# A minibinder at the surface of ribosomal protein L13

Our target was 50S ribosomal protein L13 from the Parcubacteria group, possibly just one domain of it: MIKHEINAENMSMGRVASQATHYLRGKHLPSFNPRILPQVEVTISNIDKIKFTGQKYAKKVFYHYSGYHGGLKTRKLSELWEKEPKEVVRYCVYRMLPKNKSRDKIIRHLKIN

Our starting design was a minibinder of 75 residues: GKKEEFEELLEEFVEALDRLVRRLGLEDLSVYMYVEFDPEDDNLREIDIMPLGADDEELARLIREMLRRFEEIYQ

Let's begin with the site. The binder's first strand paired with the backbone of target V61, Y63 and Y65, while its first helix covered target Y63, Y65 and L72. The loop joining helix and strand met target G67 and Y68. The second strand lay across target Y91 and Y94, among the basic residues R90, R95, K99 and R103, and led toward target D104 and R108.

Structures and effects on binding were all judged by computation, with nothing measured. A script chose the mutations, applying each round's changes to the running best.

## The strands and the faces they covered

Round 1 tried S30F, which was predicted to destabilize the complex. Binder S30, in the first strand, had made a hydrogen bond to target H64, and with phenylalanine the binder could not be placed reliably. The ring cannot make that bond and may have been too bulky, so S30 stayed.

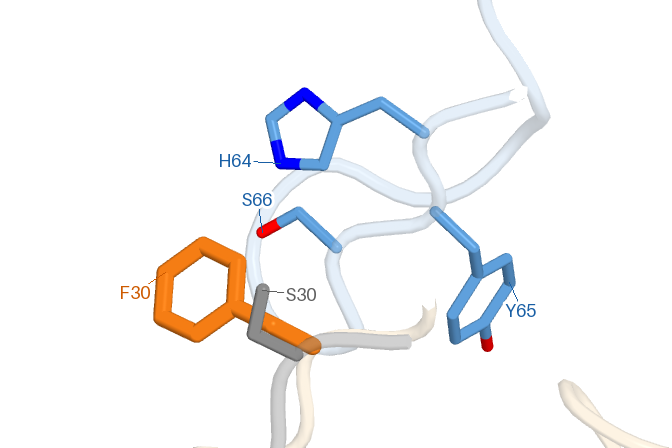
S30F is shown with the old side chain in gray, the new one in orange, and target H64, Y65 and S66 in blue. Dashes in these pictures mark polar contacts in a single prediction; the text goes by what most predictions agree on, which may be fewer bonds.

Round 2, Y32T+M50L, gave a predicted loss and was discarded. Binder Y32 had rested on target H64 and E87 and hydrogen-bonded to E84, while binder M50 lay against target R90, Y91 and Y94. No dependable arrangement emerged for the mutant. Shorter side chains may have failed to reach these surfaces, but we cannot apportion the blame.

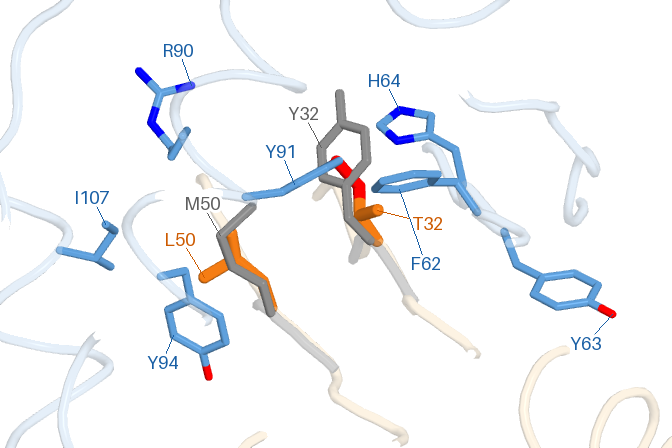
Y32T+M50L is shown among target F62, Y63, H64, R90, Y91 and Y94.

In round 3, L26Y+M50K was predicted to destabilize the complex, leaving the starting design as the running best. Binder L26, in the loop, had only grazed target G67, whereas M50 was well engaged. The mutant's placement was uncertain. Lysine plausibly suited the aromatic and basic surroundings poorly, though the new tyrosine could also have contributed.

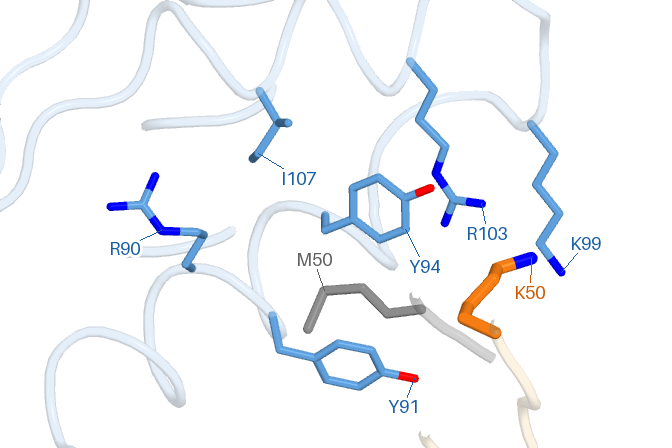
M50K appears beside target R90, Y91, Y94, K99, R103 and I107.

Round 4 brought P51W, a predicted gain that became the running best. At this position in the second strand, proline and tryptophan both touched target D104. Elsewhere, binder Y32 gained contact with target F62, and binder E36 formed a salt bridge with target K60. The broad ring may have covered more surface, or removing proline may have let the strand settle.

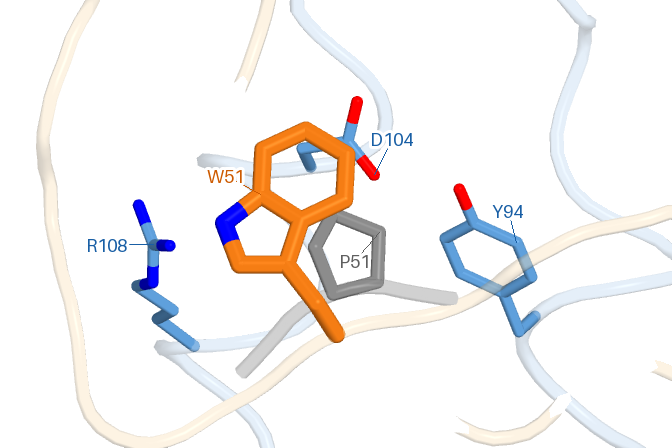
P51W is shown with target Y94, D104 and R108.

For round 5, M33I+W51P, the result was a predicted loss, and neither mutation was kept. Binder I33 preserved the backbone hydrogen bond to target Y63 and also leaned on that residue. The restored proline still touched target D104, but the bridge from binder E36 to target K60 disappeared. Undoing the previous gain was a likely cause, although M33I was never tested alone.

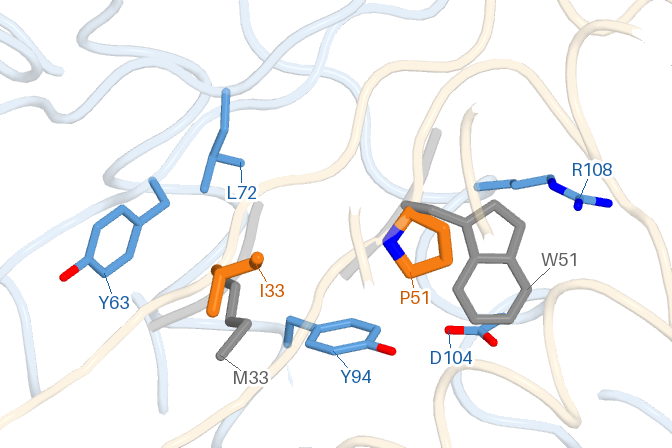
M33I+W51P is shown with target Y63, L72, Y94, D104 and R108.

## Around target Y65 and the basic patch

Round 6 made V21I in the first helix and was predicted to destabilize the complex. Valine had fitted against target Y65 and G67, but isoleucine kept only Y65. Among other shifts, binder E27 lost its backbone hydrogen bond to target Y68. The extra methyl group perhaps nudged the two loops apart, and valine was retained.

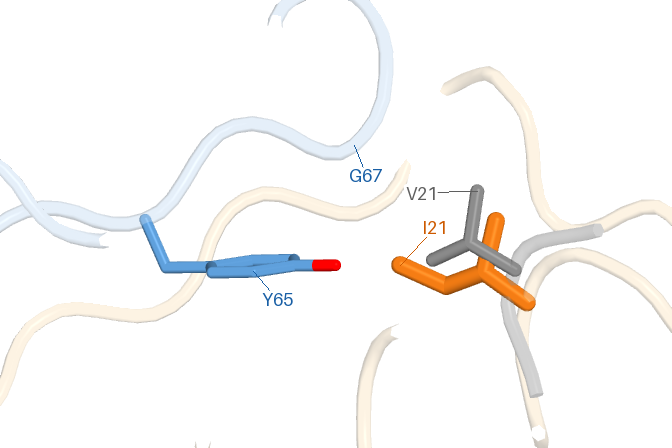
V21I appears next to target Y65 and G67.

With D48N in round 7, predicted stability was essentially unchanged, so the running best stood. Binder D48 had formed salt bridges with target K99 and R103, whereas neutral asparagine offered a hydrogen bond to R103. Meanwhile, binder E46 gained a salt bridge to target K60 and a hydrogen bond to Y91. Those may have compensated, even though the first strand lost some packing.

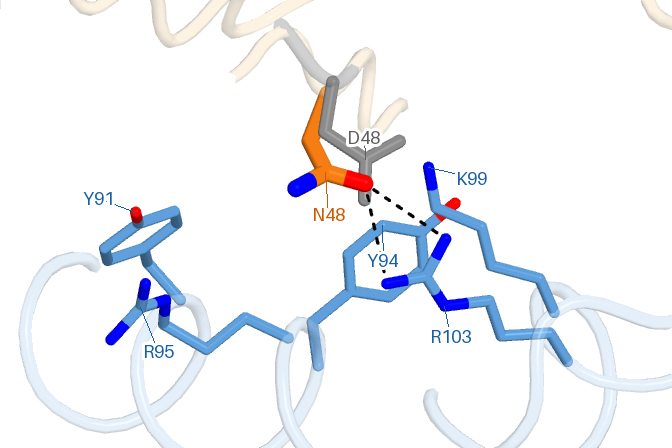
D48N is shown among target Y91, Y94, R95, K99 and R103.

Round 8 combined D18E+E27G, which was predicted to stabilize the complex and was carried forward. In the helix, binder E18 still lay against target Y65 but lacked the aspartate's hydrogen bonds to it. In the loop, G27 kept the backbone bond to target Y68, which needs no side chain. Binder E46 gained bonds to target K60 and Y91, and the backbone of binder G53 bonded to target R108. Glycine may have eased the turn, but neither mutation can take the credit alone.

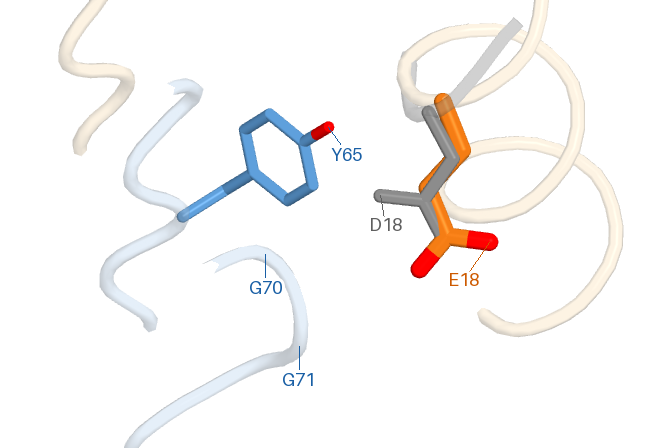
D18E is shown near target Y65, G70 and G71.

Round 9, L29R+D55T, produced a large predicted loss and was dropped. Binder L29 had shared a backbone hydrogen bond with target G67, and D55, in the loop after the second strand, had a salt bridge with target R108. The mutant had no trustworthy placement. Putting charge at a hydrophobic position, removing the bridge, or both could have been responsible.

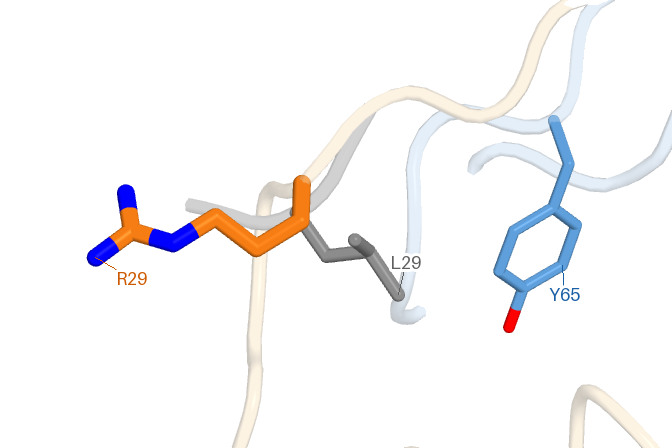
L29R is shown beside target Y65.

## The aromatic surface and the flanking loops

Round 10 tested Y34M+F37W, and this predicted gain became the running best. Binder M34 touched target F62 and Y91, as tyrosine had, while W37 reached target V61, where phenylalanine had made no consistent contact. Binder E46 lost its hydrogen bond to target Y91, and binder D55 its salt bridge to target R108. A flexible methionine between aromatic rings and added hydrophobic cover may together have outweighed those losses.

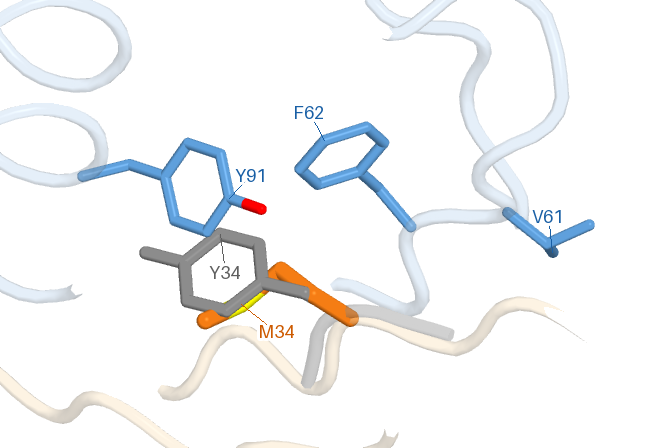
Y34M appears with target V61, F62 and Y91.

N43D, in round 11, was predicted to destabilize the complex and was not kept. Neither side chain at this binder loop position made lasting contact with the target, so the contacts did not explain the result.

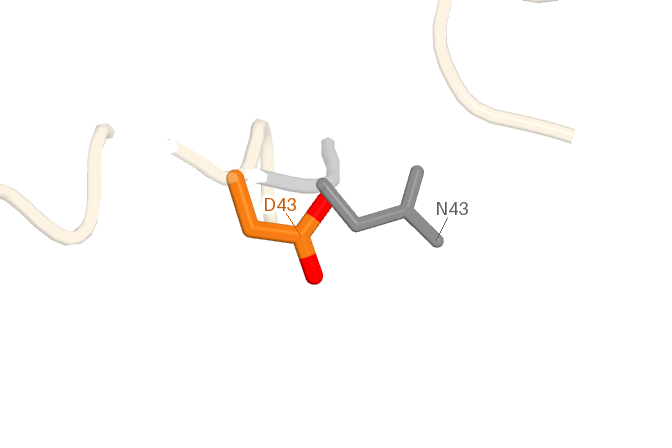
N43D is shown with no target residue close enough to be drawn.

Round 12 introduced D55W, which was predicted to stabilize the complex and joined the running best. The aspartate had by then merely rested against target R108, whereas tryptophan spread across D104, K105 and R108. Binder W51 also gained packing and a backbone hydrogen bond with R108, as binder A54 lost its own bond there. Remember that lysine and arginine have long hydrocarbon stems, which probably gave the ring a surface to lie on.

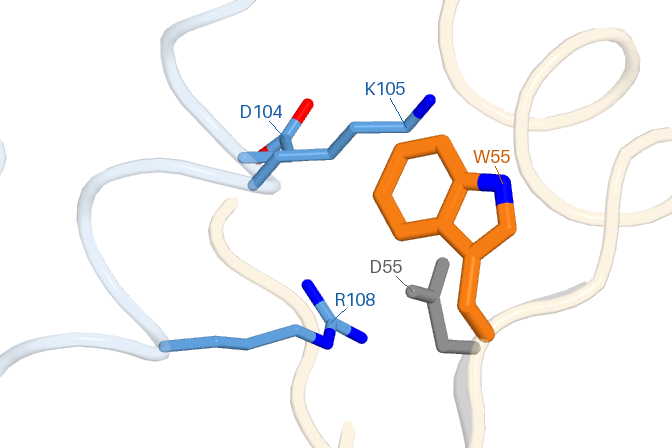
D55W is shown against target D104, K105 and R108.

Round 13 took L29R by itself, and the predicted loss was large. Leucine had nestled against target Y65 while its backbone bonded to G67, but arginine only brushed Y65, S66 and G67. Binder V14 also lost contact with Y65, and binder G27 lost its bond to target Y68. This corner apparently needed a hydrophobic side chain, so leucine stayed. The arginine alone might therefore have accounted for round 9.

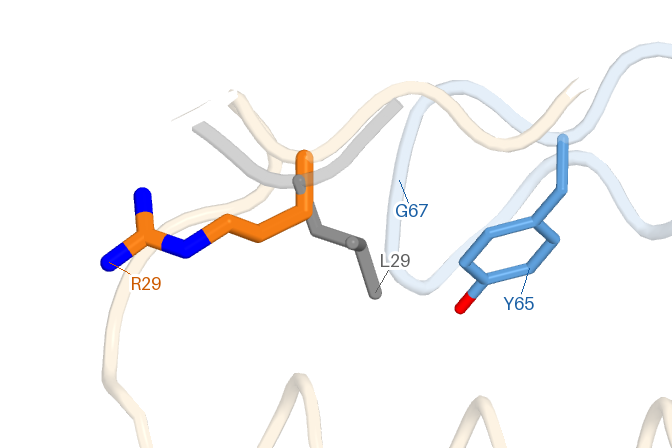
L29R appears with target Y65 and G67.

## From target R108 across to G67

In round 14, D48Q+W51Q was predicted to destabilize the complex greatly and was set aside. Binder Q48 traded the salt bridges with target K99 and R103 for a hydrogen bond to R103 and contact with R95. Binder Q51 kept its backbone bond to target R108 but lost the ring's packing against D104 and R108. Since D48N had been tolerated, lost charge seemed an incomplete explanation. The missing ring or the longer side chain at 48 may have mattered.

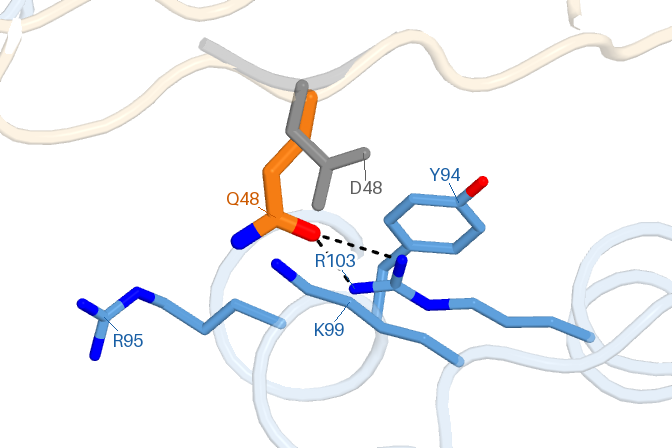
D48Q is shown among target Y94, R95, K99 and R103.

Round 15 tried W51S and returned a predicted loss, so tryptophan remained. Serine kept the backbone bond to target R108 and added a side-chain hydrogen bond, but it no longer covered D104 or R108. Among changes farther off, binder L29 lost contact with target Y65. The new polar bond apparently could not replace a broad ring.

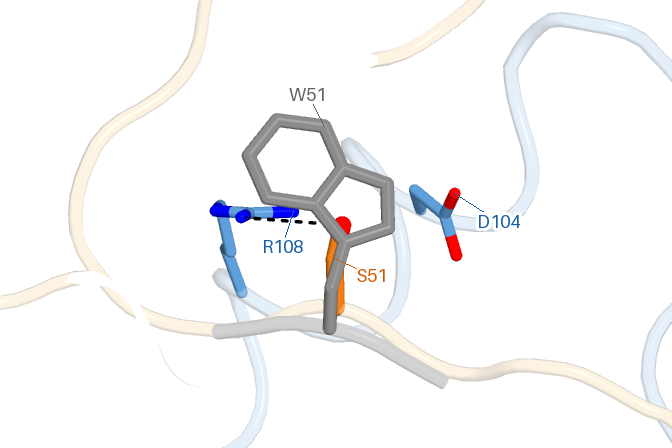
W51S is shown beside target D104 and R108.

Round 16, V21Q+I49M, brought a large predicted loss and was rejected. Binder Q21 hydrogen-bonded to target Y65 in place of valine's packing against Y65 and G67, and the bond from binder G27 to target Y68 vanished. Binder M49 kept isoleucine's backbone bond to target Y94. The resemblance to V21I suggested trouble at position 21, although the methionine could not be cleared.

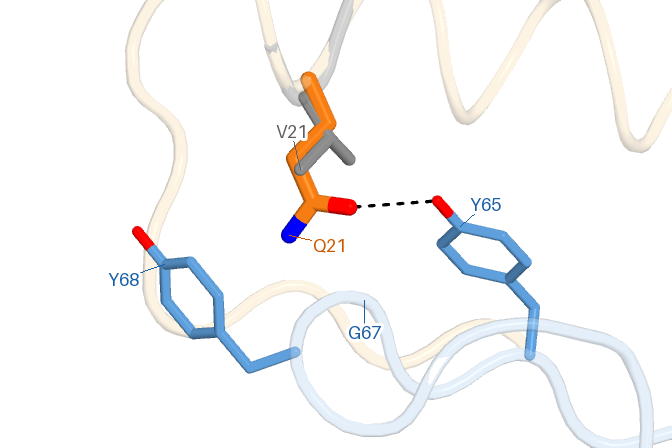
V21Q appears with target Y65, G67 and Y68.

Round 17 made L26R, with no appreciable predicted change, and the running best kept leucine. Both side chains only skimmed target G67. Compare position 29, where the same substitution was so costly: position 26 was presumably peripheral enough to accommodate a charge.

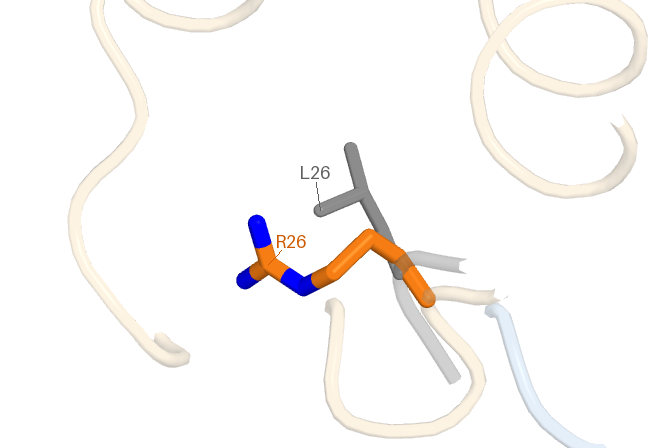
L26R is shown without target residues, none being near enough to draw.

Round 18 paired M34Y+W55Y, which was predicted to destabilize the complex and was not adopted. Binder Y34 touched target F62 and Y91, just as methionine had. Binder Y55 retained target K105 and R108 but lost D104, although binder W51 gained a hydrogen bond to that residue. The smaller ring may have covered too little, or methionine may have fitted better at 34.

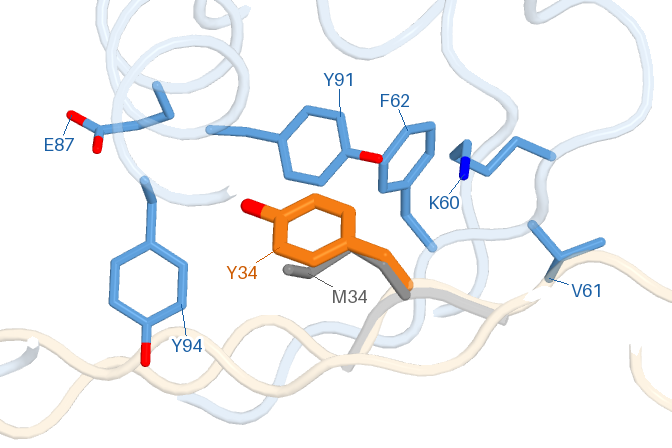
M34Y is shown among target K60, V61, F62, E87, Y91 and Y94.

## The whole interface

The overall best design carried D18E+E27G+Y34M+F37W+P51W+D55W, a large predicted gain over the start, and its interface was modelled with confidence. Here was its sequence: GKKEEFEELLEEFVEALERLVRRLGLGDLSVYMMVEWDPEDDNLREIDIMWLGAWDEELARLIREMLRRFEEIYQ

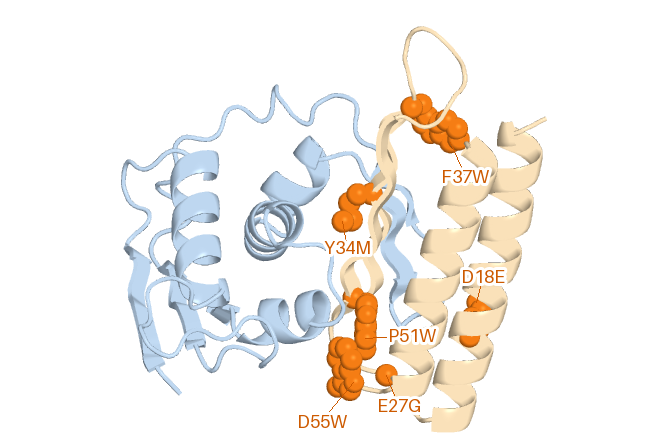
The final complex is shown with the target in pale blue, the binder in pale orange, and side chains that differ from the start as orange spheres.

So what did this target want? The predictions favored a binder strand paired with target V61, Y63 and Y65, with binder F6, L10, V14 and L17 providing hydrophobic cover around the tyrosines. Near target Y65 and G67, they favored compact valine at binder position 21 and leucine at 29, with the loop's backbone bond to target Y68 intact. Larger side chains at 21 and arginine at 29 were the things to avoid there.

Along the binder's strands, the predictions preferred small, polar S30 to phenylalanine. They also supported aromatic Y32 and flexible, hydrophobic M34 and M50, though these were only tested in paired mutations, as were E18, G27 and W37. Acidic E46 and D48 complemented the target's basic residues, with asparagine tolerated at 48.

The clearest predicted gains from single mutations came from tryptophans at binder positions 51 and 55, which together covered target D104, K105 and R108. Every design that made either one smaller was a predicted loss. Charged as that patch was, the predictions favored covering it with broad aromatic side chains.